Designing a nanobody against an EthD family reductase

The site on this bacterial EthD family reductase mixes aromatic and charged side chains across helices, strands and a loop. Covering its nonpolar surface can be rewarding, but burying a polar group without a hydrogen-bond partner is costly, and a binder must manage both at once. Every structure and outcome here is a computational prediction; none comes from an assay.

The target: MKEGRYLWLVTSKAAPGKEEEYNKWYDQHVATFFKFPGLKRVVRNRCYQPMQNPDSCPQYVVIYEFDKKEDLEVFVKSDAAEAARKEFEEGWKGFGDFLWSGWYEPVKKLER

The starting nanobody: EVQLVESGGGLVQAGGSLRLSCVASGITFSSNNRAWYRQPPGNERDWVATIGYGGIYYADSVKGRFTVSRDNAKNTLYLQMNSLEPEDTATYYCWDPYLLIWGQGTLVTVSS

Residues are numbered sequentially along each chain, not by an antibody scheme. Substitutions are always in the binder, and each mutant is built on and compared with the working design, the best so far. Initially that is the starting nanobody, which the model cannot place reliably.

1. Y98R replaces an aromatic CDR3 residue, which has no assignable contacts yet, with a positive one. Computed binding goes down, and the starting sequence stays. The mutant also lacks a reliable pose, so contacts cannot explain the difference.

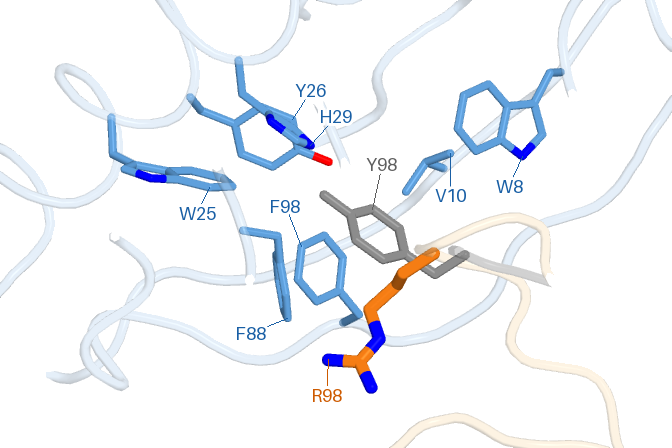
Y98R near target W8, V10, F88 and F98, with the old side chain gray, the new one orange and target residues blue. In every panel, a dashed line is a polar contact in that particular model; the description keeps to bonds found in a majority of the models.

2. I27V shortens a CDR1 side chain, and Y53P puts proline in CDR2; neither old residue has known contacts. The calculation favors this mutant, which becomes the working design. A pose emerges, though binder V27 only grazes target E89 and binder P53 only brushes target F98. Loop shape may matter more than these touches.

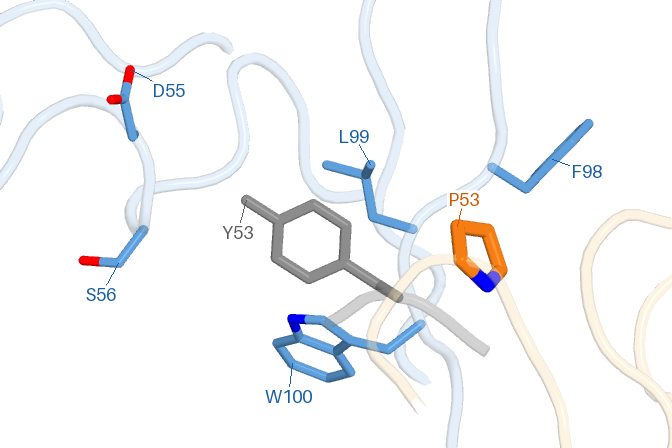
Y53P with target D55, F98, L99 and W100.

3. L99Q, L100I and I101L alter a stretch of CDR3. Binder L99 rests against target R85 and F88, binder L100 against target W8, F33 and F75, and binder I101 against target R85. Both leucines also hydrogen-bond to that arginine through their backbones. The mutant badly underperforms in silico and is dropped. No dependable pose remains, suggesting that this stretch anchors the binder, though no single substitution can be blamed.

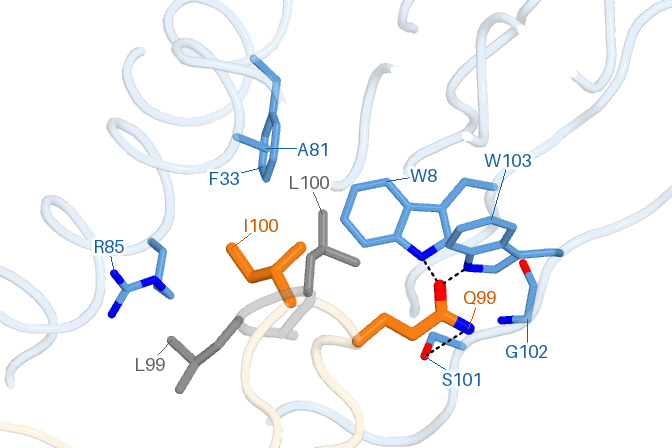
L100I and L99Q with target W8, F33, R85 and W103.

4. F29S, P97D and Y98I come together. Binder F29 has no steady contact, binder P97 skims target W8 and S101, and binder Y98 lies on target V10, F98 and S101. Computed binding goes up, and all three are carried forward. Binder S29 hydrogen-bonds to target W92, binder D97 hydrogen-bonds to target S101, and binder I98 packs against target F88 and F98. Binder S31 also gains bonds to target W92 and the G96 backbone, while binder W95 leaves target V76. The added polar pairing plausibly helps, but the credit belongs to the set.

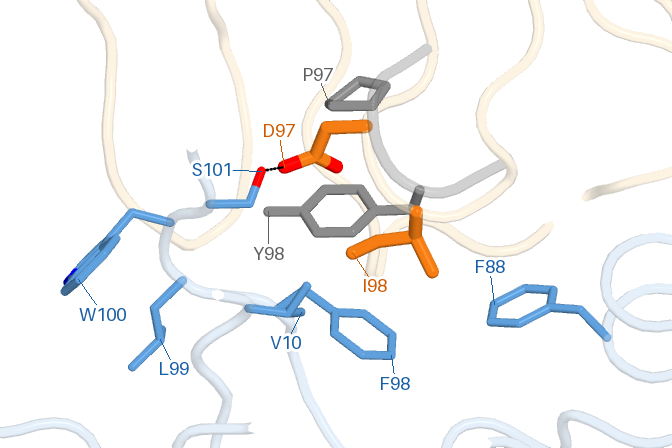
Y98I and P97D with target V10, F88, F98 and S101.

5. I98T, L99I and I101Q change binder residues that cover, respectively, target F88 and F98, target R85 and F88, and target R85. By the model, this mutant is far less likely to bind, and it is discarded. It cannot be placed reliably. Added polarity or altered branching may spoil the nonpolar packing.

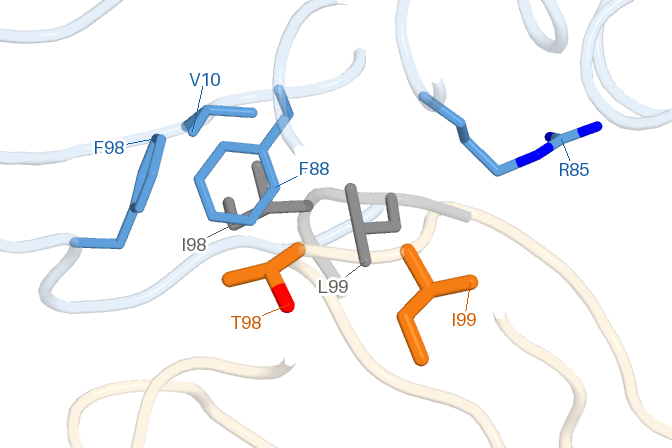
I98T and L99I with target V10, R85, F88 and F98.

6. S31N enlarges a CDR1 serine that hydrogen-bonds to target W92 and the backbones of target G96 and F98, and packs against both aromatics. The calculation disfavors it, so serine stays. Binder N31 bonds to target D97 instead. Binder T28 gains bonds to target E89, but binder S29 loses target W92 and binder N33 loses the target F98 backbone. The larger side chain probably shifts the loop.

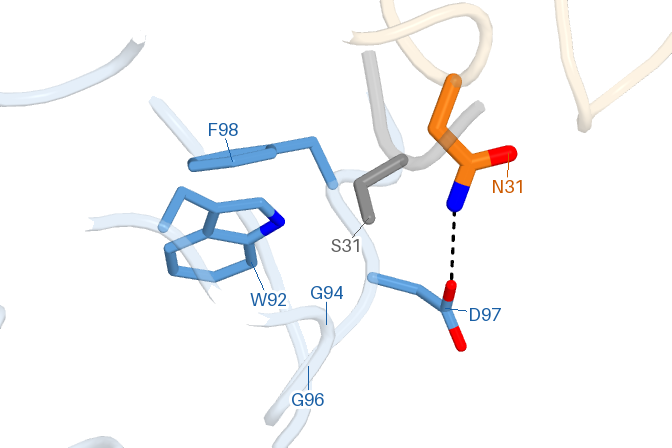
S31N with target W92, G96, D97 and F98.

7. S31I puts a branched hydrocarbon in place of the same serine, between target W92 and F98. Computed binding falls steeply, and the substitution is rejected. Isoleucine still packs on both rings, but the position's hydrogen bonds vanish, as do those from binder S29 to target W92 and binder N33 to target F98. The spot appears to need a side chain both small and polar.

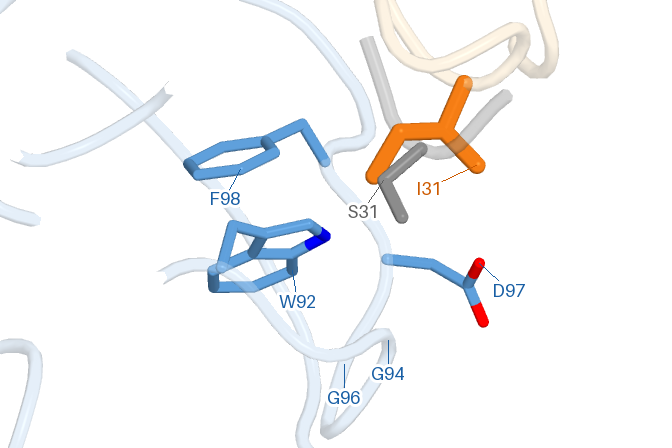
S31I with target W92, G96, D97 and F98.

8. P53Y restores the original tyrosine where proline now rests on target D97. The mutant underperforms in silico, and proline is kept. Binder Y53 packs on target L99, while binder S29 and S31 lose their hold on target W92. A change in CDR2 thus seems to disturb neighboring CDR1.

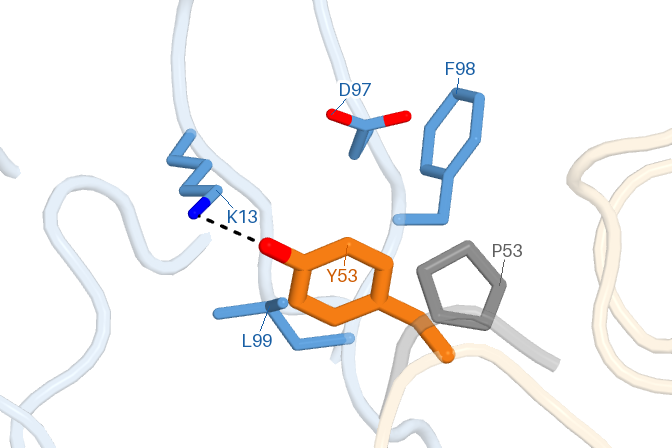
P53Y with target K13, D97, F98 and L99.

9. P53Y is now paired with I98F, replacing the proline on target D97 and the isoleucine on target F88 and F98. Computed binding is about unchanged, and the working design stands. Binder Y53 hydrogen-bonds to target D55 and packs on target L99, while binder F98 covers target V10, F98 and S101. New bonds, from binder N33 to target S101 and binder D97 to target W8, may offset the renewed loss of CDR1 contacts with target W92.

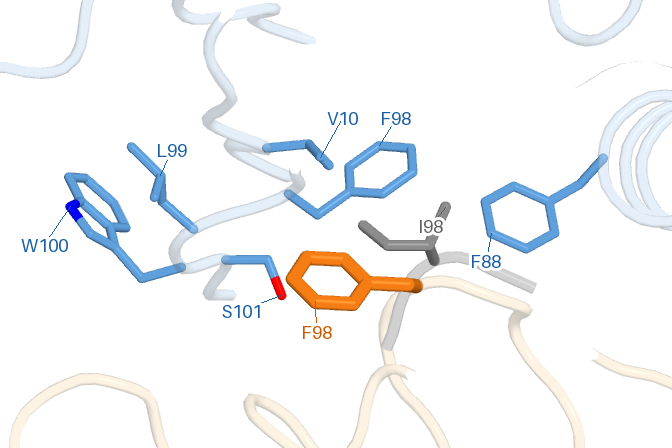
I98F with target V10, F88, F98 and S101.

10. S31T adds a methyl group to the serine beside target W92, and D97S removes the carboxylate bonded to target S101. The calculation strongly disfavors the pair, and neither is kept. Binder S97 still bonds to target S101, but binder T31 has no steady contact, and binder N33 loses the backbones of target F98 and L99. Crowding at binder position 31 would fit the earlier mutants, although D97S may contribute.

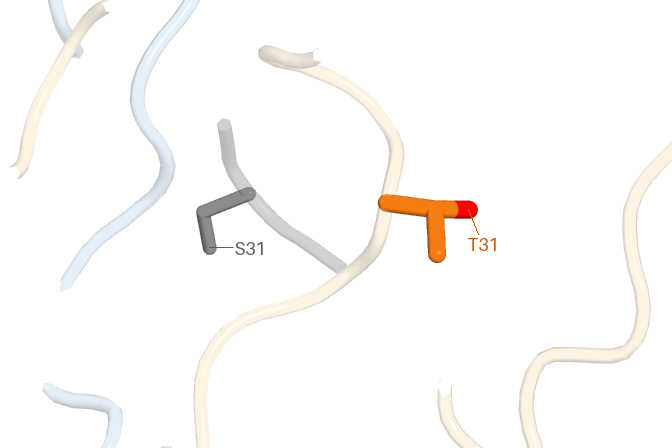
S31T, with the old binder laid onto the new pose and no target residue close enough to draw.

11. I98F alone replaces the isoleucine lying against target F88 and F98. The model rates this mutant less likely to bind, so isoleucine remains. The ring reaches target V10 and F98 but leaves target F88, and binder S29 loses its bond to target W92. These losses may explain the drop. Note that P53Y and I98F each lower computed binding alone, yet break even together: effects need not add.

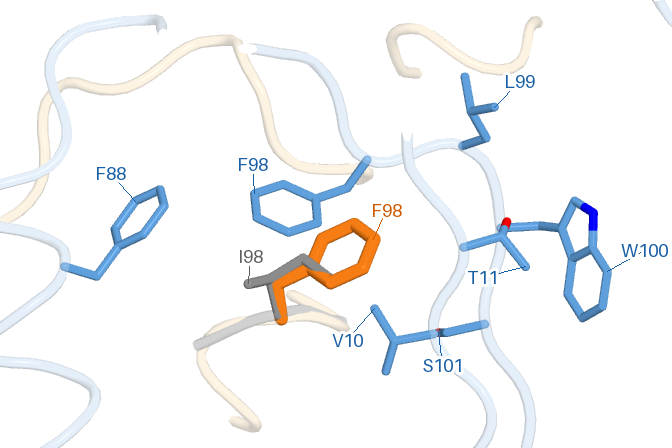
I98F with target V10, F88, F98 and S101.

12. N33P removes an asparagine bonded to the backbones of target F98 and L99, and L100A trims a leucine packed on target W8 and F75. Computed binding drops sharply, and both are abandoned. No reliable pose is found. Proline cannot donate hydrogen bonds and alanine covers little surface, so either could be responsible.

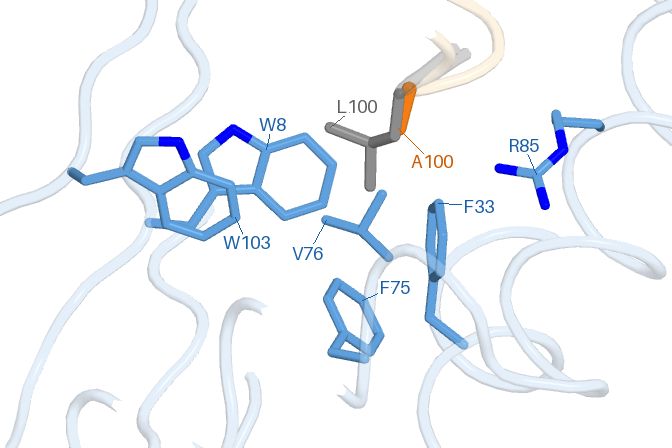
L100A, with the mutant laid onto the earlier design's pose, near target W8, F33, F75 and V76.

13. D97H exchanges the aspartate bonded to target S101 for histidine. In silico the mutant underperforms by a wide margin, and aspartate is retained. The model no longer settles on a pose. Since proline and serine here both allowed one, the ring's bulk is a likelier cause than loss of charge alone.

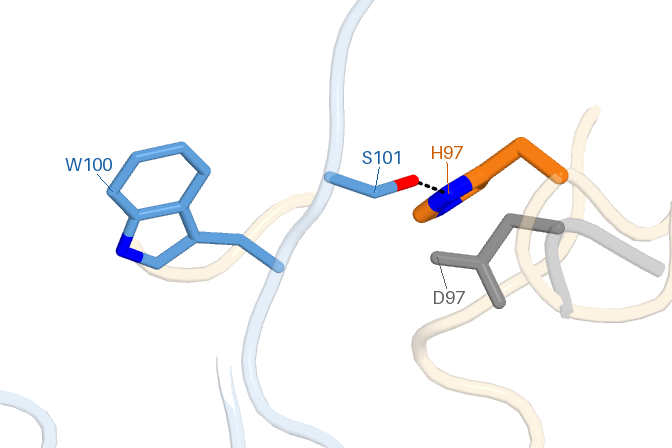
D97H with target W100 and S101.

14. N32F, P53Y and I98Y introduce aromatic rings. Binder N32 touches target F88, binder P53 touches target D97, and binder I98 touches target F88 and F98. The model makes this mutant much less likely to bind, and it is set aside. Its placement is uncertain. Both tyrosines have appeared in posed designs, which casts suspicion on N32F or on combined crowding.

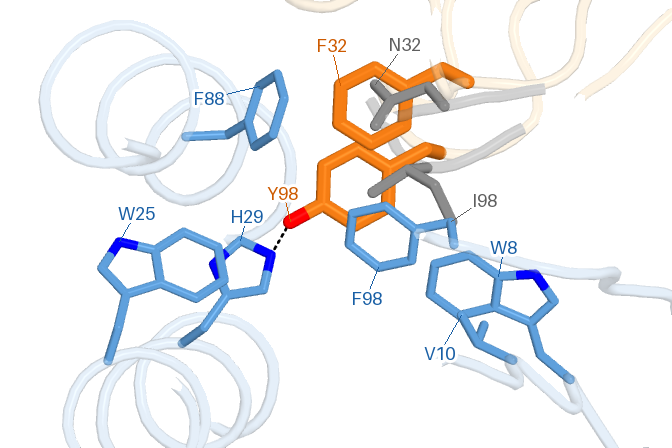
I98Y and N32F with target W8, V10, F88 and F98.

15. L99R puts a positive charge in place of the leucine that packs on target R85 and F88 and bonds to that arginine through its backbone. The mutant outperforms in silico and becomes the working design. Binder R99 preserves those contacts and adds a salt bridge to target E89. Binder T28 also gains bonds to that glutamate, though binder S29 loses target W92 and binder N33 loses the target F98 backbone. Arginine probably suits the spot because its long stem packs like leucine while its tip reaches the acid.

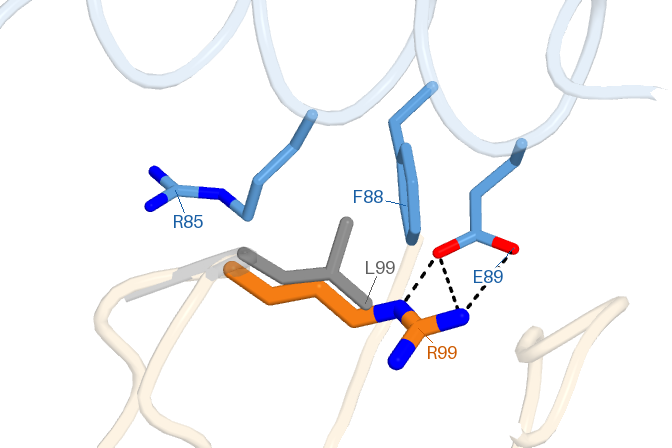
L99R with target R85, F88 and E89.

16. N32Y and I101W enlarge binder residues resting on target F98 and R85, respectively. The pair is heavily disfavored by the calculation and is not adopted. No trustworthy pose results. An aromatic at binder position 32 again accompanies a lost pose, perhaps from lack of room, but the tryptophan could equally be the cause.

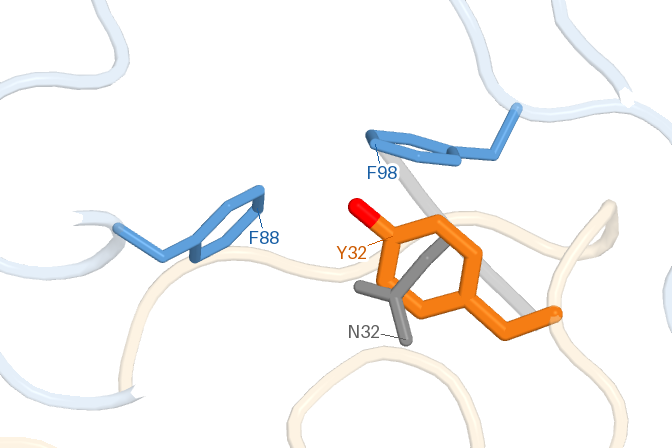
N32Y with target F88 and F98.

17. L100I moves the branch point of the side chain nestled among target W8, F33, F75 and V76. Computed binding goes far down, so leucine stays. The mutant has no dependable pose. With size and hydrophobicity nearly unchanged, the likely issue is shape, or the backbone conformation that isoleucine prefers.

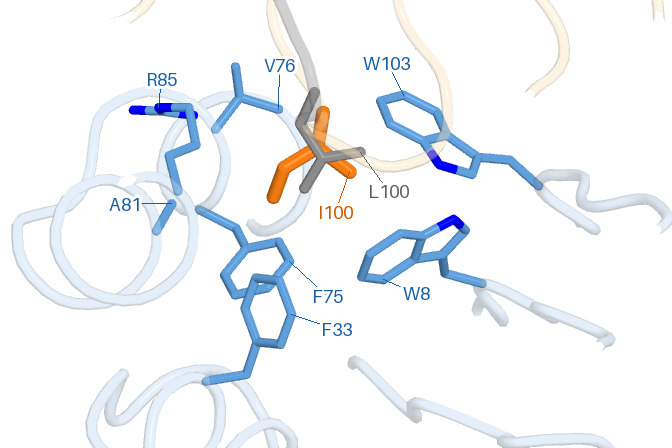
L100I with target W8, F33, F75 and V76.

18. G54N accompanies L100I. Binder G54 makes a backbone-to-backbone hydrogen bond with target L99, and binder L100 sits among target W8, F33, F75 and V76. This mutant greatly underperforms in silico and is not kept. Here binder I100 retains the leucine's partners and adds target A81 and R85, so its contacts do not explain the fall. Binder N54 loses the backbone bond, and binder E1 approaches the like-charged target E82; both may hurt.

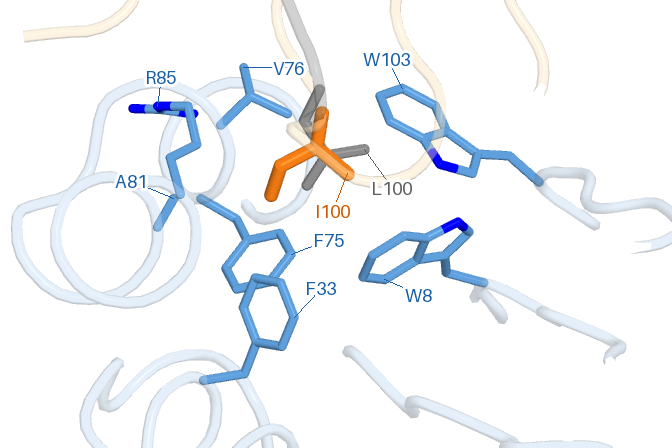
L100I with target W8, F33, F75, V76, A81 and R85.

The best design is mutant 15, carrying I27V, F29S, Y53P, P97D, Y98I and L99R. Its computed binding is far above the starting nanobody's, and the model is moderately confident of its interface.

The final sequence: EVQLVESGGGLVQAGGSLRLSCVASGVTSSSNNRAWYRQPPGNERDWVATIGPGGIYYADSVKGRFTVSRDNAKNTLYLQMNSLEPEDTATYYCWDDIRLIWGQGTLVTVSS

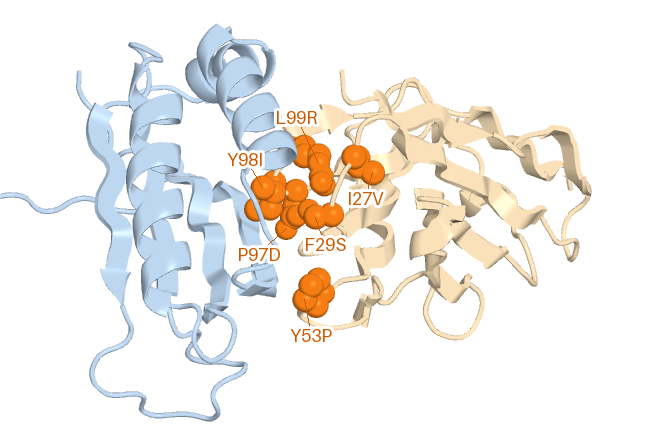
The final complex, with the target pale blue, the binder pale orange and side chains that differ from the start as orange spheres.

What does this target want? In CDR3, the predictions favor leucine at binder position 100 against target W8, F33, F75 and V76, flanked by an arginine at 99 that packs on target R85 and F88 and pairs with target E89. Isoleucines at binder 98 and 101 cover target F88 and F98, and target R85, respectively, though 101 is never varied alone. A compact hydrogen-bonding residue at binder 97, here aspartate, meets target S101.

In the other loops, the predictions favor serine at binder 31 beside target W92 and proline at binder 53 against target D97. Binder N33 and G54 bond to the backbone of target L99, and binder T28 bonds to target E89.

They argue against anything larger than serine at binder 31, histidine at 97, isoleucine at 100, and a lone aromatic substitution at 53 or 98. Rings at binder 32 and replacements of N33 or G54 also look risky, although that evidence comes only from combined substitutions.